# Substitutions in an antibody against the SBT3.1 inhibitor domain

The target was the inhibitor I9 domain of the subtilisin-like protease SBT3.1 from Arabidopsis thaliana. Its binding site combined strands bearing aromatic and aliphatic side chains with more polar loops.

Target sequence: VYIFYLGERKHDDPNLVTQSHLEILKSVLGSEEATNKSMVYSYHHGFSGFAAKLKPAEAEKLKKHPEVIILLENRK

Starting antibody Fv: VH: QVQLVQSGAEVKKPGASVKVSCKAFGYTFEILEYHWVRQAPGQGLEWVGWIVEFSGNTRYAQKFQGRVTMTRDTSISTAYMELSRLRSDDTAVYYCARPSDYNPNLLDSWGQGTMVTVSS VL: DIQMTQSPSSVSASVGDRVTIACQASQYVYTNLNWYQQRPGKAPQLLIYAASNLHSGVPSRFSGSGSGTDFTLTINSLQPEDFATYYCQQTYYSSFTFGGGTKLEIK

Co-folded model of the target and the binder:
Amino acid sequence: VYIFYLGERKHDDPNLVTQSHLEILKSVLGSEEATNKSMVYSYHHGFSGFAAKLKPAEAEKLKKHPEVIILLENRK
Amino acid sequence: QVQLVQSGAEVKKPGASVKVSCKAFGYTFEILEYHWVRQAPGQGLEWVGWIVEFSGNTRYAQKFQGRVTMTRDTSISTAYMELSRLRSDDTAVYYCARPSDYNPNLLDSWGQGTMVTVSS
Amino acid sequence: DIQMTQSPSSVSASVGDRVTIACQASQYVYTNLNWYQQRPGKAPQLLIYAASNLHSGVPSRFSGSGSGTDFTLTINSLQPEDFATYYCQQTYYSSFTFGGGTKLEIK
């Protein structure tokens, strides 16, 4: 599981924040089905970010996405 | 696993201020918050607010806007909650808590609580 | 801030009984709802997260259900250690609001 920190949220509506996370994830996974199965959580309080189940190559590709500030690795 | 140790009990008069500290021992995920939750004797849990360790950004419950200030010192892994213009109904145990770094919607680490008593 | 309403405020029950506790949010929170157990003199402990998922080490007699605004905690076959106060908490909005609590007492 990888965690992507995106900085501060860009929308007041938590649904729009979550949709933006899904769009970012979809940009690497290619389909809504793969994206929904990959997403573990979307977070929109102290920071904007999400966790996803990804292959290492997919995580590295997402790390390069313009909105991704920090990629954090799996933890127990 | 983080352990949260809070400062000791305080006795204050109405109109005074109190500052409670919460020191984290162990790993902290710095983009996460310290949360503060209080509980008056015999009453329920009341969320007070949070402060992000990394950025210092805060969110306070509406009830406490203008009376609460949350700060942190990242160099010593310590968060602070200051409550001003105390009144008798501020008498409560004040807990700090941190989210799980696995799922930050979960408050799974709690301090031991700090009793703040406001009496004349 | 969103309001969380628990009912009942207290319930008396016997060991072996099935107990149901309700929590209602004033606004739609999807499944962003946690349940906590608090024993006297102790800090709260997480029981259920995301409406229906048991936290690690929580016995299977506890279950949660619901989405949107209406949520339920169920305890099947009560044990002596289950007599405590239970709180719901929403985490959809940034104010992590708690419900008022439900005290579960021995009958």
């Amino acid at each position: 599981v990888y965690i992507f920190y995106l900085g501060e949220r860009k929308h007041d509506d938590p649904n729009l924040v979550t949709q933006s996370h899904l769009e970012i994830l979809k940009s690497v996974l290619g389909s809504e089905e793969a994206t929904n199965k990959s997403m573990v959580y979307s977070y929109h309080h102290g920071f904007s970010g999400f966790a996803a189940k990804l292959k290492p190559a997919e995580a590295e590709k997402l790390k390069k996405h313009p909105e991704v500030i920090i990629l954090l690795e799996n933890r127990k | 696993q983080v352990q949260l140790v809070q400062s000791g009990a305080e006795v204050k008069k109405p109109g005074a201020s109190v500052k409670v500290s919460c020191k984290a021992f162990g790993y902290t995920f710095e983009i996460l918050e310290y949360h503060w939750v209080r509980q008056a004797p015999g009453q329920g849990l009341e969320w007070v607010g949070w402060i992000v360790e990394f950025s210092g950004n805060t969110r306070y419950a509406q009830k406490f806007q203008g009376r609460v200030t949350m700060t942190r010192d990242t160099s010593i892994s310590t968060a602070y909650m200051e409550l001003s213009r105390l009144r008798s109904d501020d008498t409560a145990v004040y807990y700090c808590a941190r989210p799980s770094d696995y799922n930050p919607n979960l408050l799974d680490s709690w301090g031991q609580g700090t009793m703040v008593t406001v009496s004349s | 801030d969103i309001q969380m309403t628990q009912s009942p405020s207290s319930v008396s029950a016997s060991v072996g009984d099935r107990v149901t506790i309700a929590c209602q949010a004033s606004q739609y929170v999807y499944t962003n709802l946690n349940w906590y157990q608090q024993r006297p003199g102790k800090a709260p402990q997480l029981l259920i997260y995301a409406a229906s998922n048991l936290h690690s080490g929580v016995p299977s007699r506890f279950s949660g259900s619901g989405s949107g605004t209406d949520f339920t905690l169920t305890i099947n076959s009560l044990q002596p250690e289950d007599f405590a106060t239970y709180y719901c908490q929403q985490t959809y909005y940034s104010s992590f609001t708690f419900g008022g609590g439900t005290k579960l007492e021995i009958k």

All structures and binding outcomes here came from computation, not experiment. Numbering is sequential along each chain; H: and L: mark the antibody's heavy and light chains, and target residues carry no prefix.

Initially, CDR-H1 lay against the target's Tyr5, Phe47 and Leu72, CDR-H3 met Tyr41 and Tyr43, and CDR-L3 gathered around His45.

## Step 1: Phenylalanine in place of H:Ile31, tyrosine in place of L:Asn32

This pair was predicted to be helpful and became the baseline, the design on which further substitutions were tried. H:Phe31 kept isoleucine's contacts with Tyr5 and Phe47 and added Leu72. In CDR-L1, tyrosine reached His44, whereas asparagine had lacked a steady partner. Both rings plausibly covered more surface, though neither was tested alone.

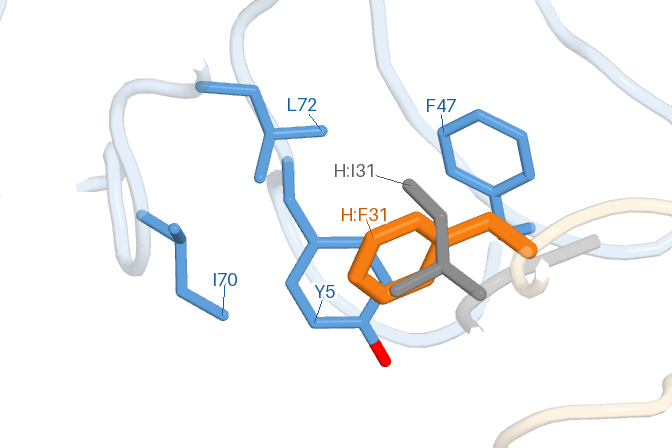
Phenylalanine in place of H:Ile31 near Tyr5, Phe47 and Leu72, with the old side chain gray, the new orange and target residues blue. In every panel, a dashed line is a polar contact in that particular model; the text counts only contacts that most of the models share.

## Step 2: Methionine in place of H:Phe29

Methionine was predicted to be harmful and was dropped. The CDR-H1 ring had rested against Ile3, Tyr43, Phe47 and Leu72, whereas methionine lay against Glu73 and Arg75. Leaving the hydrophobic patch probably cost more than H:Phe31 recovered by reaching Ile3 and Tyr43.

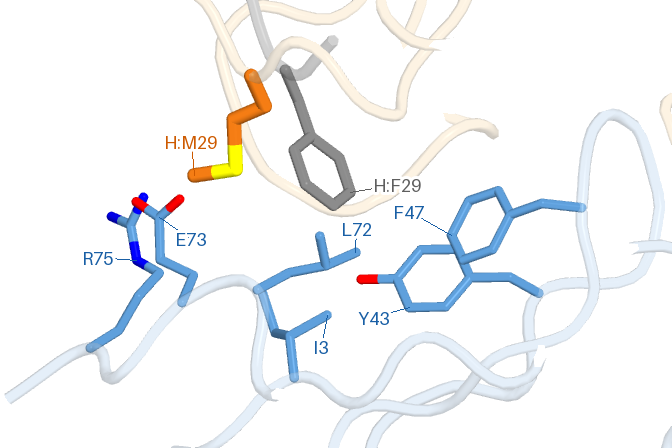
Methionine in place of H:Phe29, with Ile3, Tyr43, Glu73 and Arg75.

## Step 3: Valine in place of H:Leu32, arginine in place of L:Tyr92

Predicted to be very harmful, these substitutions were discarded. Leucine had touched Tyr43, while the CDR-L3 tyrosine had covered Pro14 and hydrogen-bonded to Asp13 and Asn15. The variant could not be placed reliably on the target, so its contacts offered no explanation.

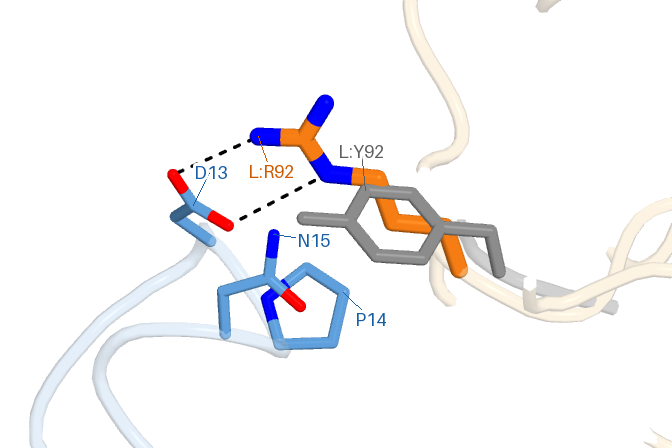
Arginine in place of L:Tyr92, with Asp13, Pro14 and Asn15.

## Step 4: Asparagine in place of L:Tyr32, serine in place of L:Tyr93

The pair was predicted to be harmless but brought no gain, so the baseline stood. Restoring asparagine removed a contact with His44, and serine only grazed His45, as tyrosine had. Neither ring seemed essential, although rearranged CDR-H3 hydrogen bonds may have compensated.

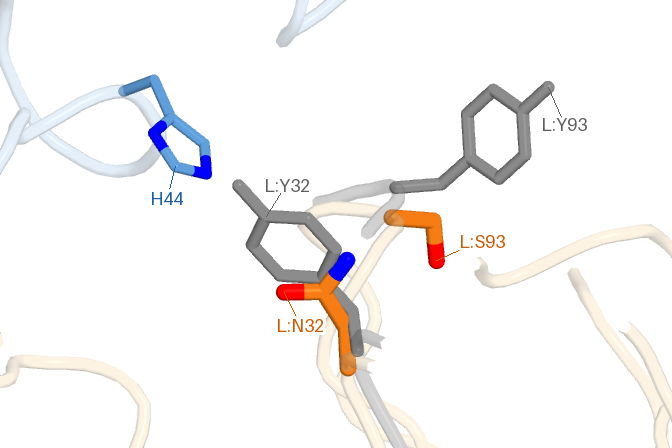
Asparagine in place of L:Tyr32 and serine in place of L:Tyr93, with His44.

## Step 5: Tyrosine in place of H:Leu32, valine in place of H:Pro104

This step was predicted to be severely harmful and was not kept. Both original residues had leaned on Tyr43, and the CDR-H3 proline also met Tyr41. No dependable bound structure emerged. Crowding by tyrosine or an altered loop shape were possible causes.

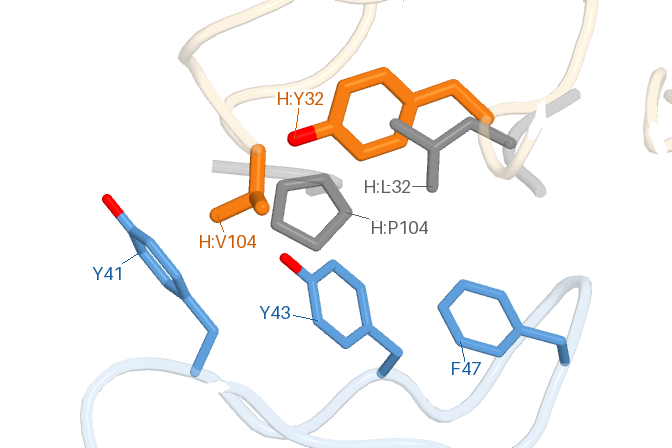
Tyrosine in place of H:Leu32 and valine in place of H:Pro104, laid onto the earlier pose beside Tyr41, Tyr43 and Phe47.

## Step 6: Glutamine in place of H:Pro104

Glutamine was predicted to be helpful and joined the baseline. It preserved proline's packing against Tyr41 and Tyr43, reached His45, and hydrogen-bonded to the backbone of His44 and His45. Its own backbone also bonded to Tyr41. Unlike proline, glutamine offers a backbone NH and a flexible amide side chain, which probably suited this loop's exposed polar groups.

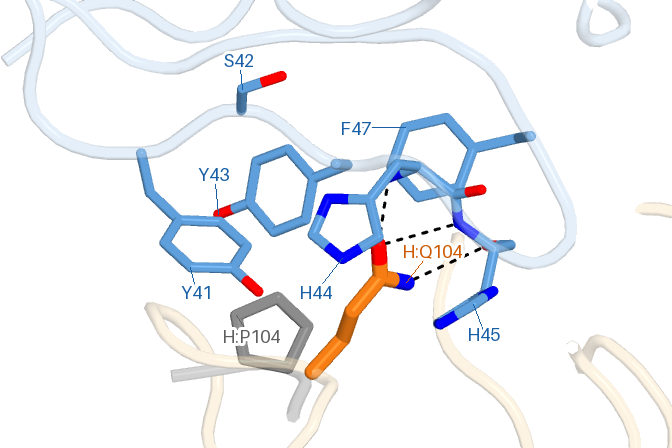
Glutamine in place of H:Pro104, with Tyr41, Tyr43, His44 and His45.

## Step 7: Glutamine in place of L:Tyr30, histidine in place of L:Phe96

Together these were predicted to be very harmful, and neither was retained. Glutamine skimmed Asn15 as tyrosine had, and histidine still lay against His45. However, L:Ser94 lost its hydrogen bond to His45, and H:Phe29 left Phe47. A more polar ring may have unsettled the surroundings of His45, but its effect was not isolated.

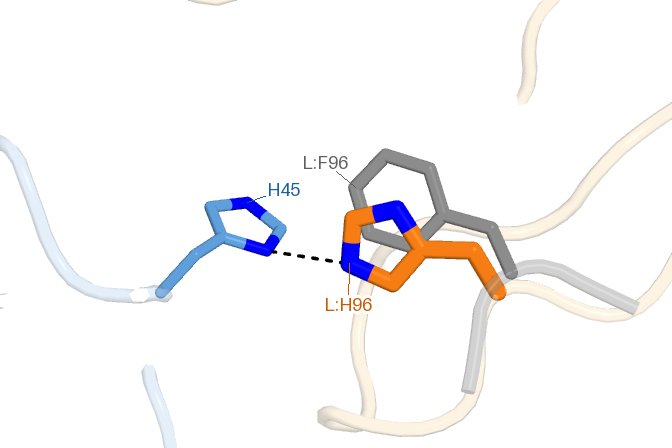
Histidine in place of L:Phe96, beside His45.

## Step 8: Tyrosine in place of L:Thr91

The substitution was predicted to be strongly harmful and was set aside. This CDR-L3 position kept its backbone hydrogen bond to His45, yet the bond from L:Ser94 disappeared again. Tyrosine gained no contact, and its bulk may have displaced its neighbours.

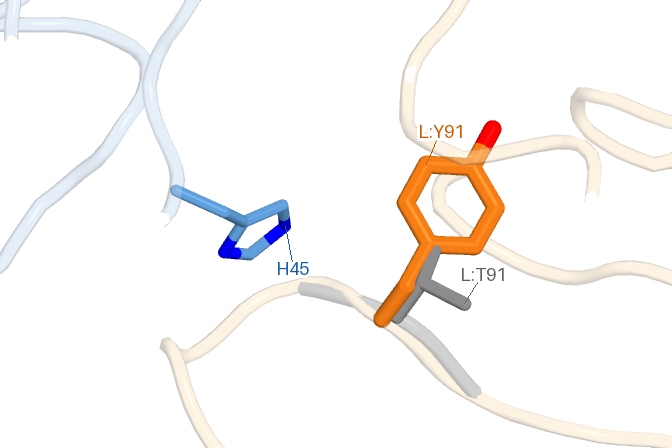
Tyrosine in place of L:Thr91, beside His45.

## Step 9: Valine in place of H:Asn103, asparagine in place of L:Tyr93

This combination was predicted to be very harmful, leaving the baseline unchanged. Valine still touched Tyr41 but could not reproduce asparagine's hydrogen bond to it. The light-chain position remained marginal to His45. H:Phe29 also withdrew from Ile3, Tyr43 and Phe47, so several losses could have contributed.

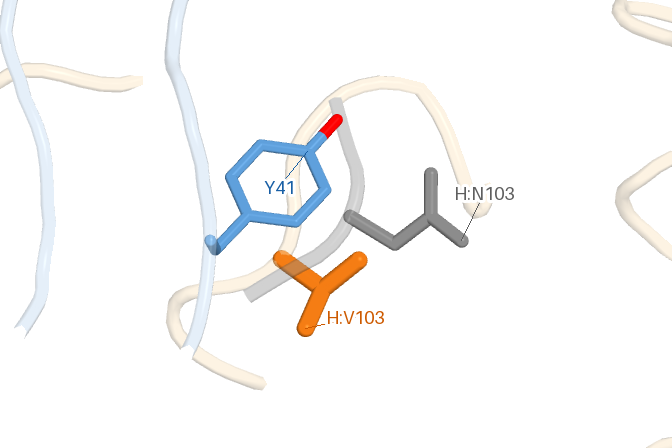
Valine in place of H:Asn103, beside Tyr41.

## Step 10: Methionine in place of H:Asn103

Methionine was predicted to be highly harmful and was rejected. Packing against Tyr41 again survived without the hydrogen bond, and H:Phe29 lost Phe47. With the rest of CDR-H3 unchanged, a nonpolar contact apparently could not replace the amide.

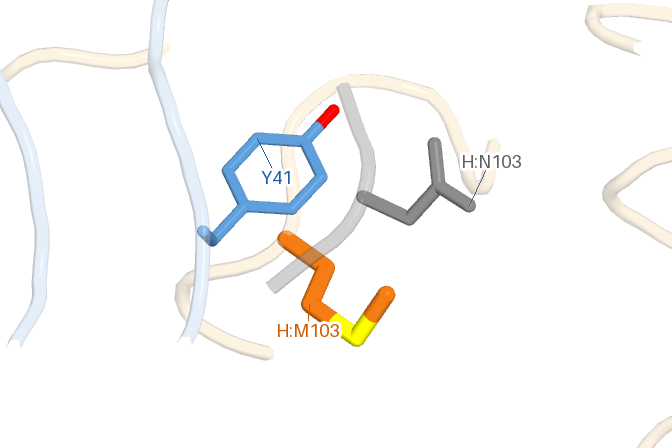
Methionine in place of H:Asn103, beside Tyr41.

## Step 11: Arginine in place of H:Tyr102, leucine in place of H:Asn103

These substitutions were predicted to be harmless, though they were not carried forward. Tyrosine had touched Val1 and Ala51 and bonded to the Lys76 backbone; arginine instead met Ile3 and bonded through its own backbone to Tyr43. Leucine exchanged asparagine's Tyr41 contacts for Val1 and Ile3. Finding aliphatic partners may explain why a nonpolar residue was tolerated this time.

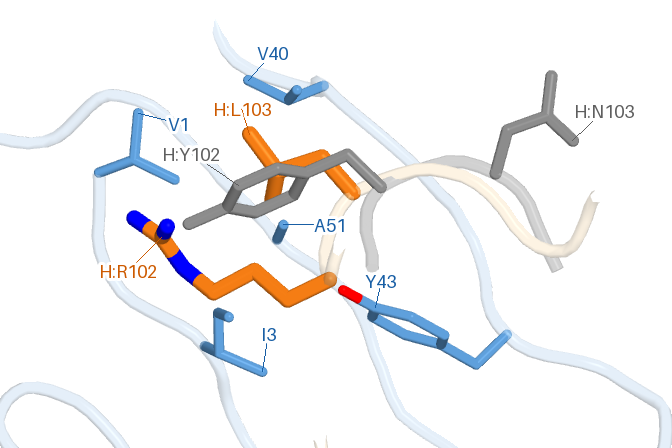
Arginine in place of H:Tyr102 and leucine in place of H:Asn103 near Val1, Ile3 and Tyr43, with the old binder laid onto the new pose.

## Step 12: Isoleucine in place of H:Tyr102

Isoleucine was predicted to be very harmful and was dropped. It gave up Val1, Ala51 and Lys76 for packing against Tyr41 and a backbone hydrogen bond to Tyr43, while H:Phe29 lost Tyr43 and Phe47. Unlike in step 11, no neighbour took over Val1, which may have mattered.

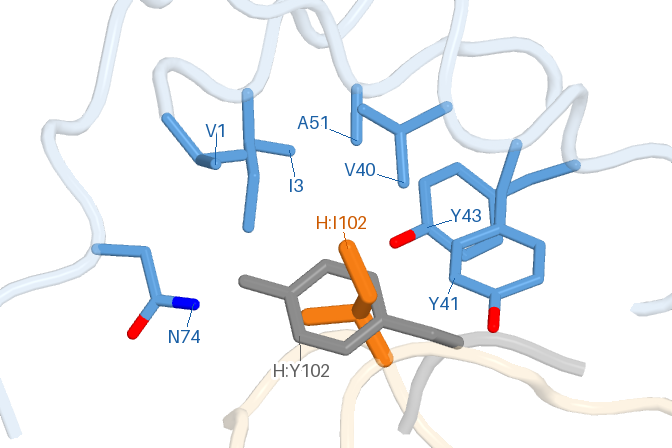
Isoleucine in place of H:Tyr102, with Val1, Tyr41, Tyr43 and Ala51.

## Step 13: Isoleucine in place of H:Phe31, threonine in place of H:Val52

The prediction was that this pair was harmless, and the baseline stayed. Isoleucine held Tyr5, Phe47 and Leu72 and added Ile3 and Tyr43, perhaps offsetting contacts lost by H:Phe29. In CDR-H2, threonine gave up valine's contact with Gly46 and only brushed Phe47. Either hydrophobic residue seemed workable at H:31, leaving the source of step 1's gain unresolved.

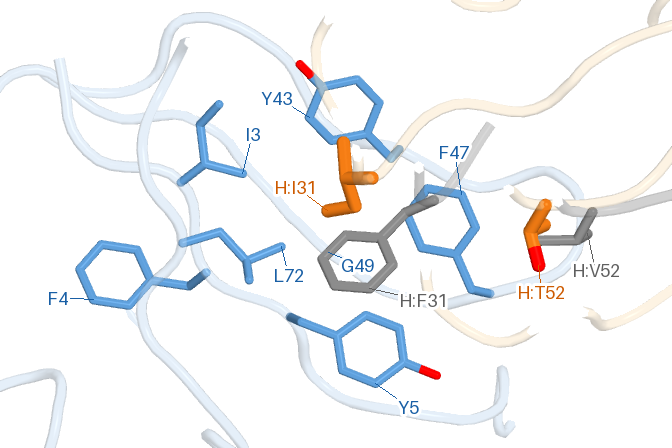
Isoleucine in place of H:Phe31 and threonine in place of H:Val52, with Ile3, Tyr5, Phe47 and Leu72.

## Step 14: Glutamate in place of H:Phe31, phenylalanine in place of H:Leu32

Predicted to be severely harmful, this pair went no further. The original residues had covered Tyr5, Phe47, Leu72 and Tyr43, and the variant yielded no trustworthy bound arrangement. Burying a charge on that patch would be costly, but the larger neighbouring ring could also have been responsible.

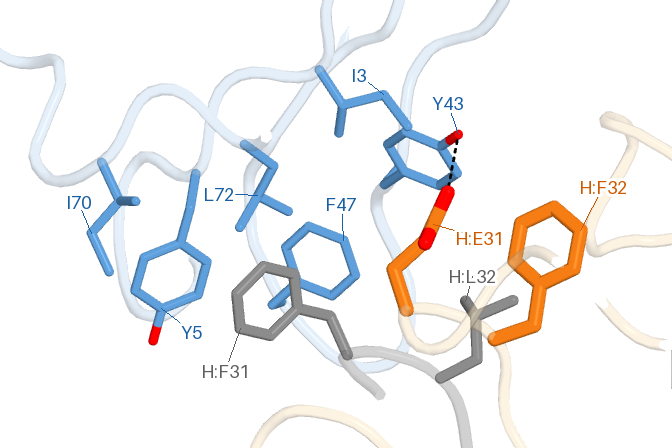
Glutamate in place of H:Phe31 and phenylalanine in place of H:Leu32, with Tyr5, Tyr43, Phe47 and Leu72.

## Step 15: Aspartate in place of H:Asn105

Aspartate was predicted to be helpful and was kept. This CDR-H3 position retained hydrogen bonds to Tyr41 and His44 but lost the one to His45, while H:Phe29 gained contact with Leu72. The contacts alone did not explain the benefit; a carboxylate may accept stronger hydrogen bonds than the similarly shaped amide.

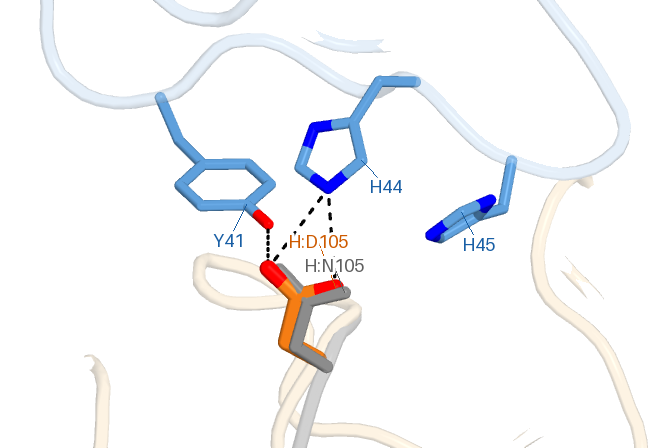
Aspartate in place of H:Asn105, with Tyr41, His44 and His45.

## Step 16: Leucine in place of H:Phe29, threonine in place of H:Ser55

This pair was predicted to be helpful and entered the baseline. Leucine released Phe47 and Leu72 but, unlike methionine, stayed on Ile3 and Tyr43. In CDR-H2, threonine just reached Tyr5, where serine had made no lasting contact. Nearby, H:Phe31 gained Ile70, H:Leu32 gained Phe47 and H:Phe54 gained Tyr5. The loops may have settled more snugly, though neither substitution could be credited alone.

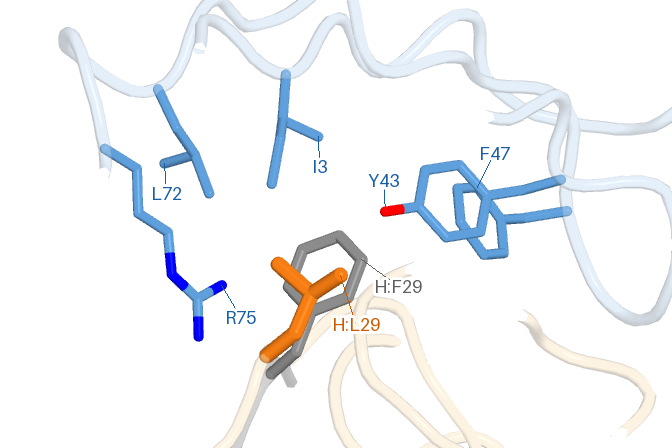
Leucine in place of H:Phe29, with Ile3, Tyr43, Phe47 and Leu72.

## The resulting design

Step 16 gave the best design, predicted to be far better than the start. It carried H:Leu29, H:Phe31, H:Thr55, H:Gln104, H:Asp105 and L:Tyr32.

Final sequence: VH: QVQLVQSGAEVKKPGASVKVSCKAFGYTLEFLEYHWVRQAPGQGLEWVGWIVEFTGNTRYAQKFQGRVTMTRDTSISTAYMELSRLRSDDTAVYYCARPSDYNQDLLDSWGQGTMVTVSS VL: DIQMTQSPSSVSASVGDRVTIACQASQYVYTYLNWYQQRPGKAPQLLIYAASNLHSGVPSRFSGSGSGTDFTLTINSLQPEDFATYYCQQTYYSSFTFGGGTKLEIK

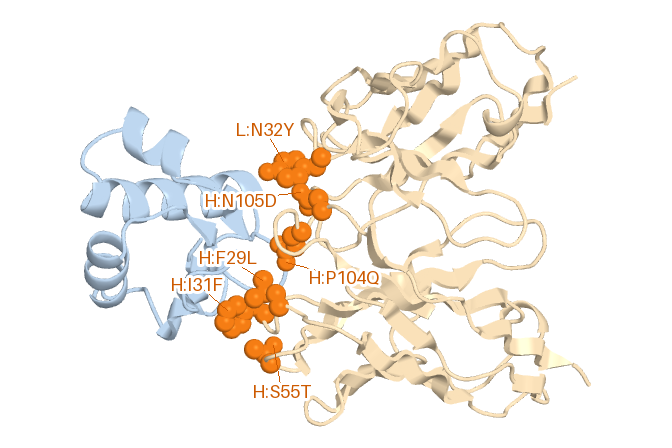
The final complex, with the target pale blue, the binder pale orange and side chains that differ from the start as orange spheres.

## What the target wanted from a binder

The predictions favored hydrophobic cover over Ile3, Tyr5, Tyr43, Phe47, Ile70 and Leu72: leucine or phenylalanine at H:29, phenylalanine or isoleucine at H:31, and leucine at H:32. Around Tyr41, His44 and His45, they favored hydrogen-bonding side chains, namely H:Asn103, H:Gln104 and H:Asp105, with the H:Tyr102 ring extending to Val1 and Ala51. On the light chain, they favored keeping small L:Thr91, polar L:Ser94 and aromatic L:Phe96 around His45.

They disfavored methionine at H:29, a bulky ring at L:91, and, unless the two positions changed together, isoleucine at H:102 or a nonpolar residue at H:103; the only joint change tested was arginine with leucine. Replacing H:Leu32, L:Tyr92 or L:Phe96, or putting a negative charge at H:31, also looked risky, although that evidence came only from paired substitutions.